The target is a DUF2283 domain-containing protein from the TACK group.

Target sequence: MPVEFHVKYDKSVDALYIRLRDGRIVESDEVTPGIIVDFNENNEVIGIEILQVSKRKLDLLKLLMEGPEALVAIA

Starting antibody Fv, with heavy and light chains each numbered sequentially: VH: QVQLVQSGAEVKKPGASVKVSCKASGYFFDLYNINWMRQAPGQGLEWMGWINPDNGDTKYADKFQGRVTFTLDTSISTAYMELSRLRSDDTAVYYCARSPKYGDNFAYWGQGTLVTVSS VL: DVVMTQSPLSLPVTLGQPASISCRSSQSLLNSNGNNNLHWYLQKPGQSPQLLIYKASKRFSGVPDRFSGSGSGTDFTLKISRVEAEDVGVYYCMQSLQLPYTFGQGTKLEIK

Structure prediction before any mutation:
Amino acid sequence: MPVEFHVKYDKSVDALYIRLRDGRIVESDEVTPGIIVDFNENNEVIGIEILQVSKRKLDLLKLLMEGPEALVAIA
Amino acid sequence: QVQLVQSGAEVKKPGASVKVSCKASGYFFDLYNINWMRQAPGQGLEWMGWINPDNGDTKYADKFQGRVTFTLDTSISTAYMELSRLRSDDTAVYYCARSPKYGDNFAYWGQGTLVTVSS
Amino acid sequence: DVVMTQSPLSLPVTLGQPASISCRSSQSLLNSNGNNNLHWYLQKPGQSPQLLIYKASKRFSGVPDRFSGSGSGTDFTLKISRVEAEDVGVYYCMQSLQLPYTFGQGTKLEIK
Repeated sequence: MPVEFHVKYDKSVDALYIRLRDGRIVESDEVTPGIIVDFNENNEVIGIEILQVSKRKLDLLKLLMEGPEALVAIA
Repeated sequence: QVQLVQSGAEVKKPGASVKVSCKASGYFFDLYNINWMRQAPGQGLEWMGWINPDNGDTKYADKFQGRVTFTLDTSISTAYMELSRLRSDDTAVYYCARSPKYGDNFAYWGQGTLVTVSS
Repeated sequence: DVVMTQSPLSLPVTLGQPASISCRSSQSLLNSNGNNNLHWYLQKPGQSPQLLIYKASKRFSGVPDRFSGSGSGTDFTLKISRVEAEDVGVYYCMQSLQLPYTFGQGTKLEIK
């Protein structure tokens, strides 16, 4: 099954948002400083916000291949 | 850095209206709600409501329903709170705070705006 | 409305000693995902409130580990293991399970 996600980056605010699936967000959690994860009612990840992106070493290929858990390890 | 910068202090007479601004920066403005609280001198905190910048939806605490209006100017990432028919007991510091739309921890607050209502 | 009751309302503490603040809600704050919608803030003198603990027990980014939160349902506690001078201020609990969101009355922590 192909994996699709939507990425939004805004240099003026230095933030990145990754939406992994459609659905209703019911809870958010800052899992690491400046990384906020949004969850649906089934505790599935809907999206991830990353603040101060320019100050981080993000590996987008690792995200694509390993999923959002890789962002926690990098951050 | 997430910042919320509010407009300056206001002095009003009873019966007037006040409009407080809250300019946001450092994040995607449409992804988070703006909440409004107030704190009368020497008193505790009181939640007034929120606005969702993505669609303009509002929620007002019943106590303020009919007197408060939340609005937005998304082109400048700014939220507004307007309180009408002011009374002396509306004297307070008014705060804006960001929350996730479906989380409600207020991690980021504005500096506060003192509104004084006196005859 | 959910009523939030804090005790004590005034808390004089000797530097370096522990402090404990209680918060009780008029109804359970446990949500359907098993999280408590209970948050703790500190308002230092002349400042805006700052988030300390969210969802009863989770420490917000940059908050020292001497702060901890516990409890579930209706009874919650904030603990400071060793009080420092910078901890002076008013502590508030807040529930976010039901609208309107409501705060406790505040606990003023002072160094004696």

All structures and binding effects here come from computation, not measurement.

## Mutant 1: light S61K

Computed against the starting design, light S61K is negative for binding. The original serine, in CDR-L2, rests against target P33 in a loop. The lysine version cannot be placed reliably on the target, so there are no new contacts to explain the loss. The starting design remains the running best.

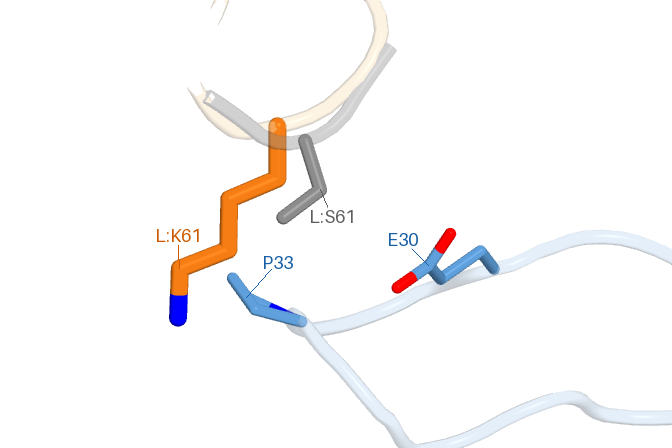
Light S61K laid onto the earlier pose near target E30 and P33, with the old side chain gray, the new one orange and target residues blue. Throughout, dashed lines are the polar contacts of just the one model drawn; the text follows the consensus of the predictions, so the two can differ.

## Mutant 2: heavy F28M

For heavy F28M, the predicted verdict is neutral. This CDR-H1 phenylalanine lies across target K8, Y9, D10, A15, L16 and Y17, and methionine covers the same residues. That suggests the patch needs hydrophobic bulk more than an aromatic ring. The swap is not kept.

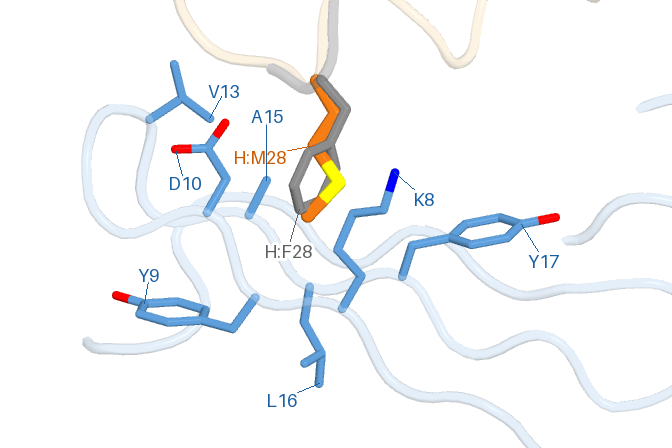
Heavy F28M with target K8, Y9, D10, V13, A15, L16 and Y17.

## Mutant 3: light K55E

If light K55E is engineered into this binder, the target is expected to find it a looser partner. The CDR-L2 lysine forms a salt bridge with target E27 and a hydrogen bond to the backbone of target S28. The mutant has no trustworthy pose, but glutamate would presumably turn attraction into repulsion on this acidic strand. Lysine stays.

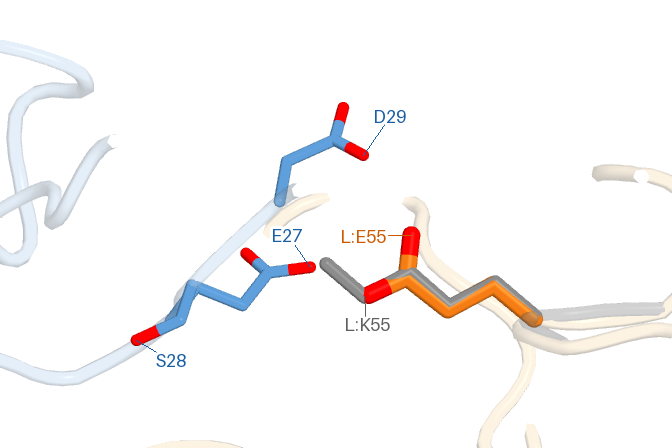
Light K55E laid onto the earlier pose beside target E27, S28 and D29.

## Mutant 4: heavy Y27H

With heavy Y27H, predicted binding stays put. The CDR-H1 tyrosine only grazes target V13, E49 and L51, and histidine still brushes the first two. A hydrogen bond appears between the heavy F28 backbone and target E49, without an evident benefit. The running best is unchanged.

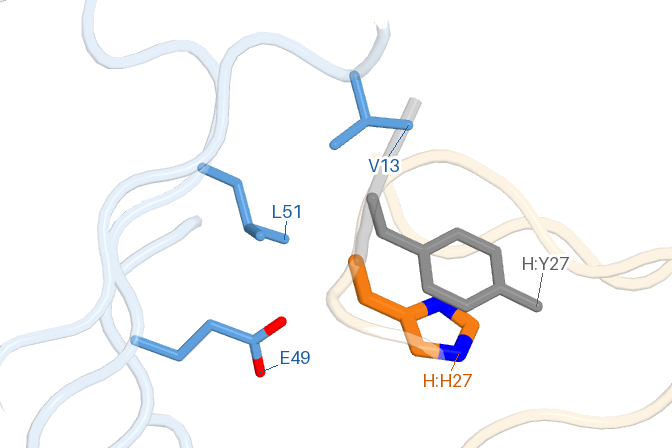
Heavy Y27H near target V13, E49 and L51.

## Mutant 5: heavy D30F and light Y54Q

So, heavy D30F plus light Y54Q versus the running best: the mutant is predicted to bind more weakly. Heavy D30 in CDR-H1 normally pairs with target K8, while light Y54, a framework residue, leans on target D29 and hydrogen-bonds to it. The mutant's placement is uncertain, and the loss cannot be divided between the swaps. Both are dropped.

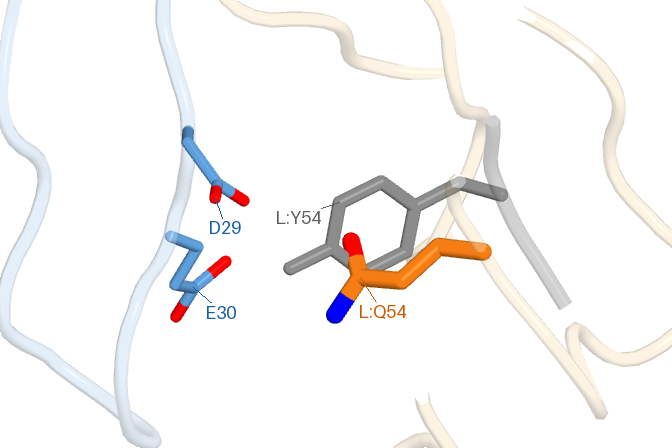
Light Y54Q beside target D29 and E30.

## Mutant 6: light N35H

Computed against the running best, light N35H is flat for binding. The CDR-L1 asparagine touches target E27 and hydrogen-bonds to it, and histidine does likewise. Both side chains offer an NH donor, which may be why they substitute so evenly. Asparagine is retained.

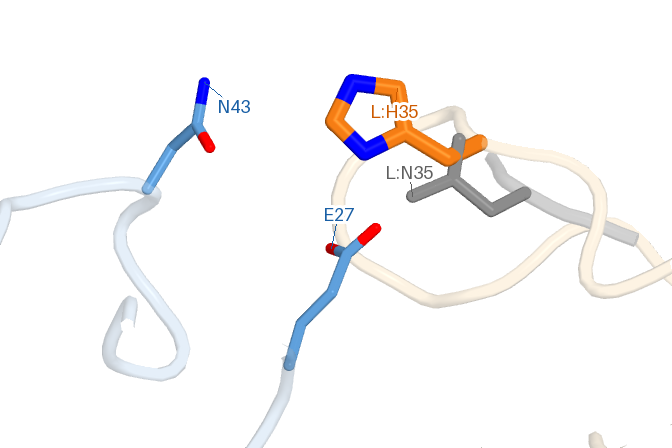
Light N35H with target E27 and N43.

## Mutant 7: heavy D30K

For heavy D30K, the modelled verdict is neutral. The salt bridge to target K8 disappears, and the new lysine finds no lasting partner. Since even charge reversal is tolerated, that bridge probably contributes little, as is common for ion pairs that compete with water. The swap is not carried forward.

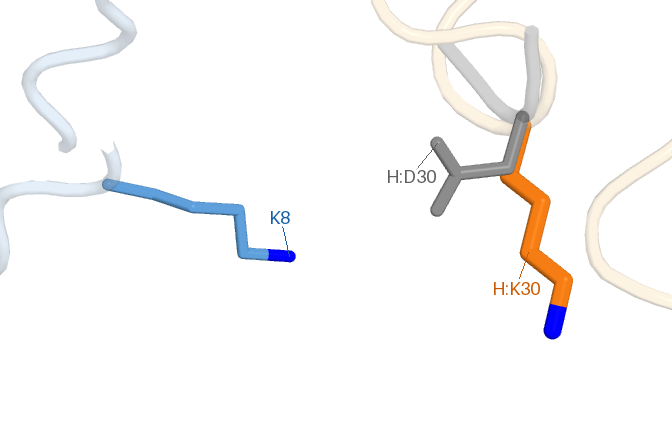
Heavy D30K next to target K8.

## Mutant 8: heavy P100R and K101N

If heavy P100R and K101N go into CDR-H3, the target is predicted to find this binder a tighter partner. Proline contacts only target S28, whereas arginine also reaches target I25 and forms a salt bridge with target D38. At heavy 101, an unengaged lysine becomes an asparagine that sits against target I25 and hydrogen-bonds to the target V26 backbone.

Elsewhere, heavy F28 gains packing and a backbone hydrogen bond with target E49, while light K55 loses its packing against target E27. Either swap could be helping, and the pair becomes the running best.

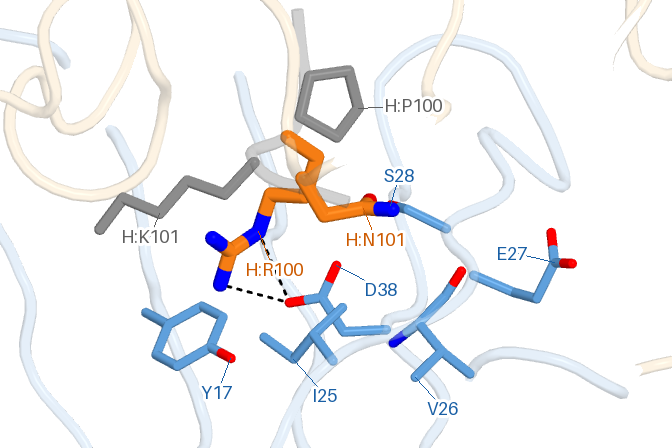
Heavy P100R and K101N among target Y17, I25, V26, E27, S28 and D38.

## Mutant 9: light K55L

With light K55L, predicted binding goes down. In the running best, this lysine bridges to target E27 and D29 and hydrogen-bonds to the target S28 backbone. Leucine merely rests against target E27. Light K58 picks up a salt bridge to that glutamate, but heavy N101 loses its backbone bond. Alongside light K55E, this suggests that the position needs positive charge, so lysine stays.

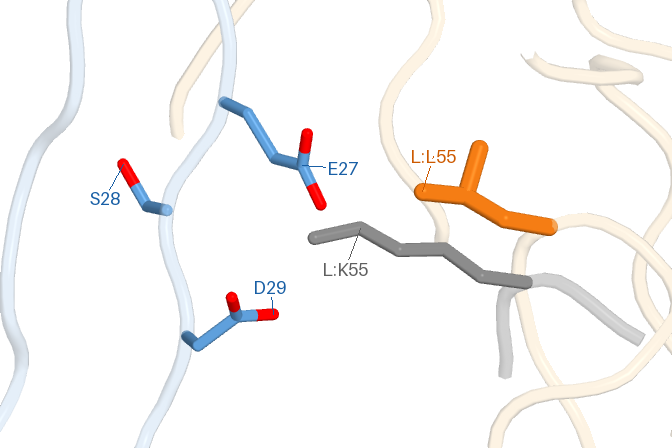
Light K55L facing target E27, S28 and D29.

## Mutant 10: heavy N101H

So, heavy N101H versus the running best: the mutant binds tighter in the prediction. Histidine keeps the asparagine's contacts with target I25 and the V26 backbone, extends its packing along target V26, E27 and S28, and adds a hydrogen bond to the S28 backbone. A flat ring with polar nitrogens seems well suited to lying along this strand while bonding to it. The swap joins the running best.

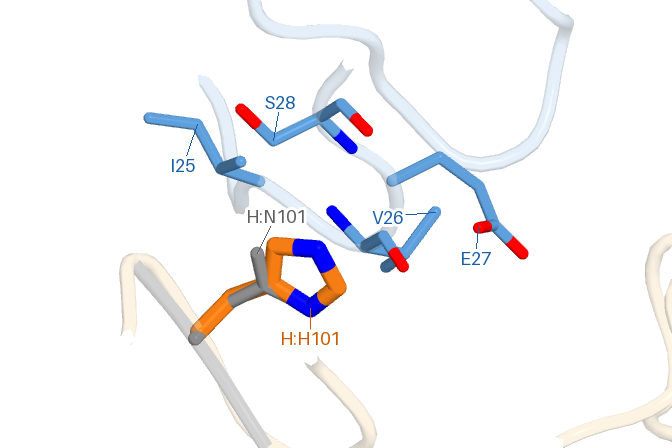
Heavy N101H alongside target I25, V26, E27 and S28.

## Mutant 11: heavy D30G and R100S

Computed against the running best, heavy D30G with R100S is strongly negative for binding. Glycine gives up the bridge to target K8. Serine only skims target S28, losing the arginine's salt bridge to target D38, hydrogen bond to Y17 and packing with I25. Heavy H101 also lets go of target I25 and V26, which heavy Y102 now contacts.

Given the neutral heavy D30K result, losing arginine is the likelier cause, although glycine could have its own effect on the loop. Neither swap is kept.

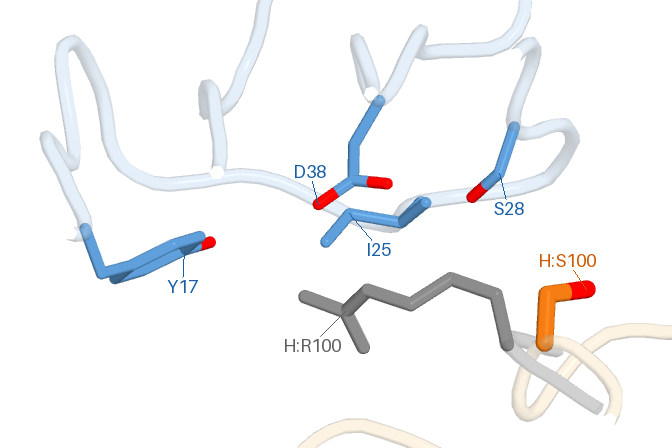
Heavy R100S with target Y17, I25, S28 and D38.

## Mutant 12: heavy N105K

For heavy N105K, the predicted verdict is a gain. This CDR-H3 asparagine has no stable target contact, but lysine reaches the backbone of target S28 and hydrogen-bonds there in place of heavy H101. Around target E27, light K55 regains packing and light K58 adds a salt bridge, while light N31 loses a hydrogen bond. Extra positive charge near an acidic strand plausibly helps too. This mutant becomes the running best.

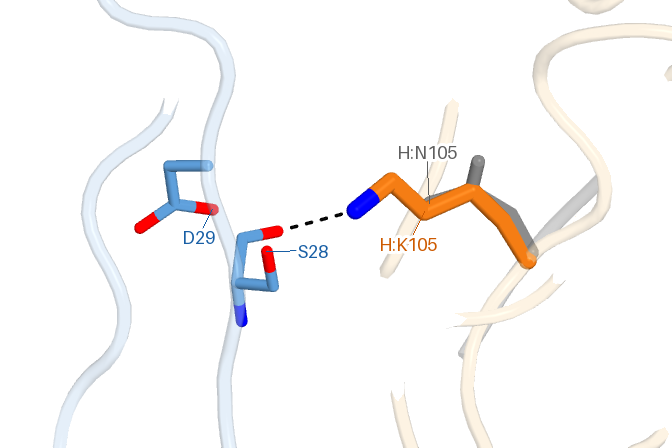
Heavy N105K near target S28 and D29.

## Mutant 13: heavy Y32V

If heavy Y32V is built in, the binder is expected to become a looser partner. The CDR-H1 tyrosine lies against target E49 and hydrogen-bonds to it, while the shorter, nonpolar valine makes no persistent contact. Heavy R100 picks up target E49 and I36 but loses its bond to target Y17 and its packing with I25 and D38. Tyrosine may therefore also help position the arginine, and it stays.

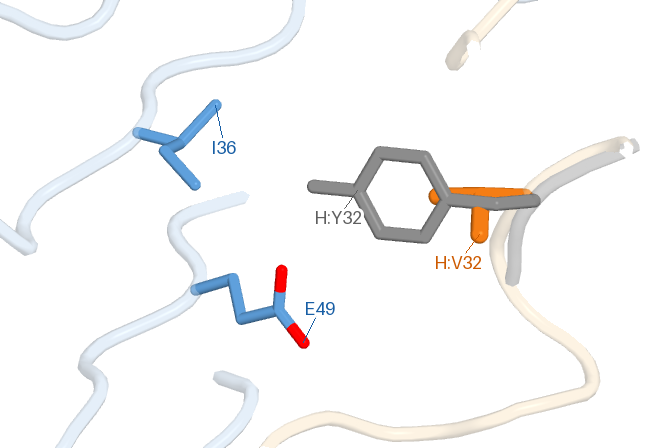
Heavy Y32V beside target I36 and E49.

## Mutant 14: heavy R100K and H101P

With heavy R100K and H101P, modelled binding goes down. Lysine forms salt bridges to target D38 and E49 but lacks the arginine's contacts with target Y17 and I25. Proline, which cannot donate a hydrogen bond, loses the histidine's hold on target I25 through E27. Heavy Y102 takes over that stretch, and heavy F28 disengages from target E49. Keeping the charge is apparently not enough to offset these combined losses. Both swaps are discarded.

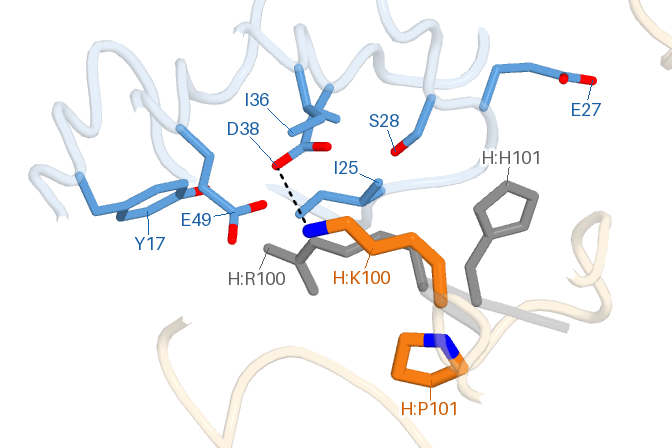
Heavy R100K and H101P with target Y17, I25, E27, S28, I36, D38 and E49.

## Mutant 15: heavy F28R and light Y54N

So, heavy F28R plus light Y54N versus the running best: predicted binding is far weaker. The phenylalanine's broad footprint shrinks to target K8 and D10, and arginine puts a positive charge close to that lysine. At light 54, asparagine hardly reaches target D29, and the hydrogen bond is gone. Lost packing, repulsion and the missing bond could all contribute. The running best stands.

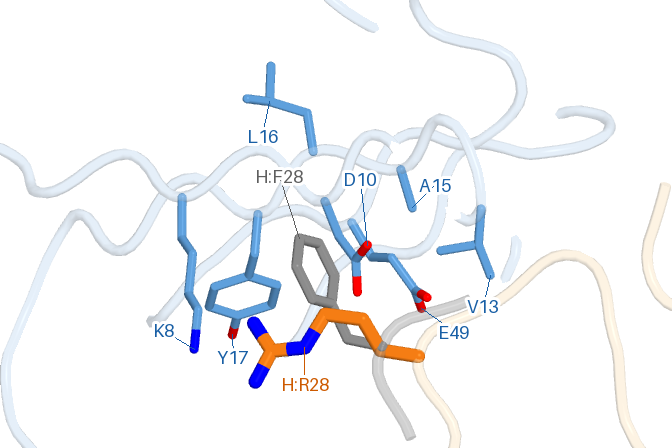
Heavy F28R near target K8, D10, V13, A15, L16, Y17 and E49.

## Mutant 16: heavy Y27K and light F60Y

Computed against the running best, heavy Y27K with light F60Y is negative for binding. Lysine trades the tyrosine's glancing contacts for packing against target L51. In CDR-L2, light 60 loses its faint contact with target E30, and heavy Y108 loses its hydrogen bond to the same residue. That bond may matter, but these small changes do not clearly explain the result. Neither swap goes forward.

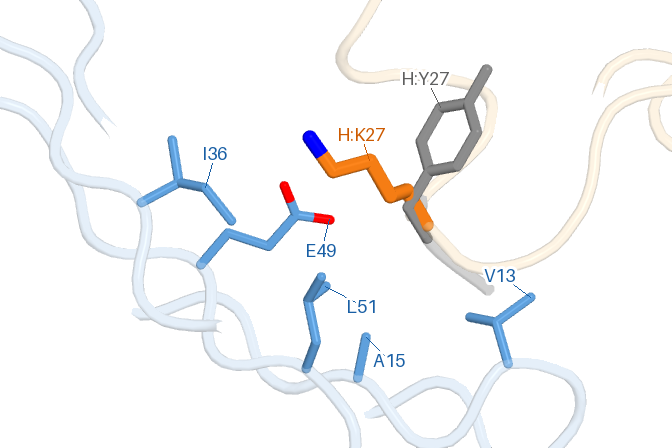
Heavy Y27K with target V13, A15, I36, E49 and L51.

## Mutant 17: light S61E

For light S61E, the predicted verdict is a loss. Serine lightly brushes target E30, T32 and P33, whereas glutamate settles against P33, so the contacts show no obvious penalty. Because lysine also fares worse here, the trouble may be a long, charged side chain of either sign. Serine stays.

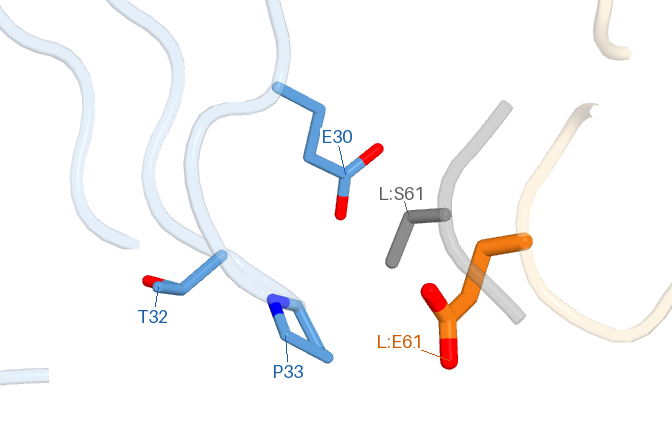
Light S61E near target E30, T32 and P33.

## Mutant 18: heavy L31Y and Y32E

If heavy L31Y and Y32E are engineered into CDR-H1, the target is predicted to find the binder a much looser partner. Leucine touches target Y17 and E49, and its replacement keeps only Y17. At heavy 32, a hydrogen bond to target E49 gives way to two negative charges close together. Heavy F28 and R100 also lose their hydrogen bonds to target E49 and Y17, respectively. Repulsion is a likely contributor, though the swaps are not separated, and both are dropped.

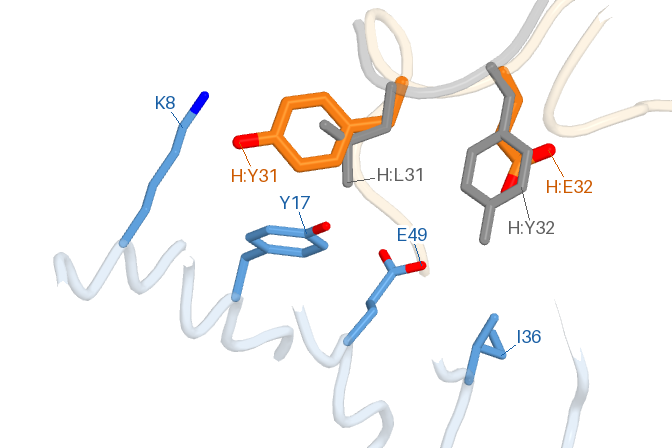
Heavy L31Y and Y32E with target K8, Y17, I36 and E49.

## The final design

The overall best is mutant 12, which differs from the start by heavy P100R, K101H and N105K, all in CDR-H3. It is predicted to bind far better than the starting design, with moderate confidence in the modelled interface.

Final sequence: VH: QVQLVQSGAEVKKPGASVKVSCKASGYFFDLYNINWMRQAPGQGLEWMGWINPDNGDTKYADKFQGRVTFTLDTSISTAYMELSRLRSDDTAVYYCARSRHYGDKFAYWGQGTLVTVSS VL: DVVMTQSPLSLPVTLGQPASISCRSSQSLLNSNGNNNLHWYLQKPGQSPQLLIYKASKRFSGVPDRFSGSGSGTDFTLKISRVEAEDVGVYYCMQSLQLPYTFGQGTKLEIK

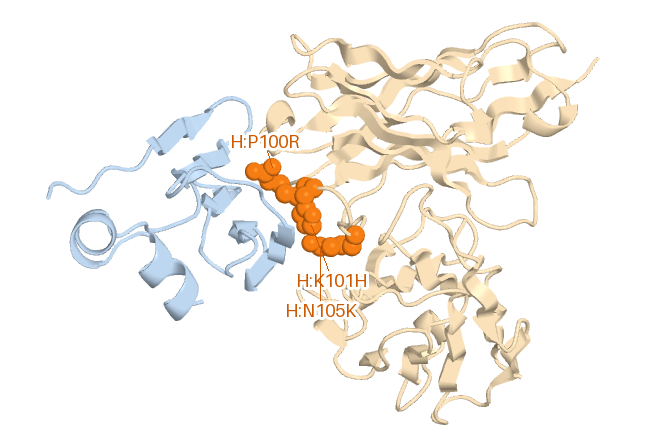
The whole final complex, with the target pale blue, the binder pale orange and side chains that differ from the start as orange spheres.

## What this target wants

The predictions favor positive charge and hydrogen-bond donors facing target I25 through E30 and nearby D38. That means arginine at heavy 100 to reach target D38 and Y17, histidine at heavy 101 and lysine at heavy 105 to engage the strand's backbone, and lysine at light 55 for target E27. Light K58, light Y54 and heavy Y108 add polar contacts along the same acidic stretch, though their individual worth is untested.

In CDR-H1, the predictions favor a large hydrophobic residue at heavy 28, either phenylalanine or methionine, and tyrosine at heavy 32 to meet target E49. There is some latitude elsewhere, since the starting design tolerates lysine at heavy 30 and histidine at heavy 27 or light 35.

They argue against removing the charge at light 55, shrinking heavy 32 to valine, or replacing the small light S61 with a long, charged residue. Paired swaps also warn, less directly, against shortening heavy R100, putting proline at heavy 101, and setting like charges against target K8 from heavy 28 or against target E49 from heavy 32.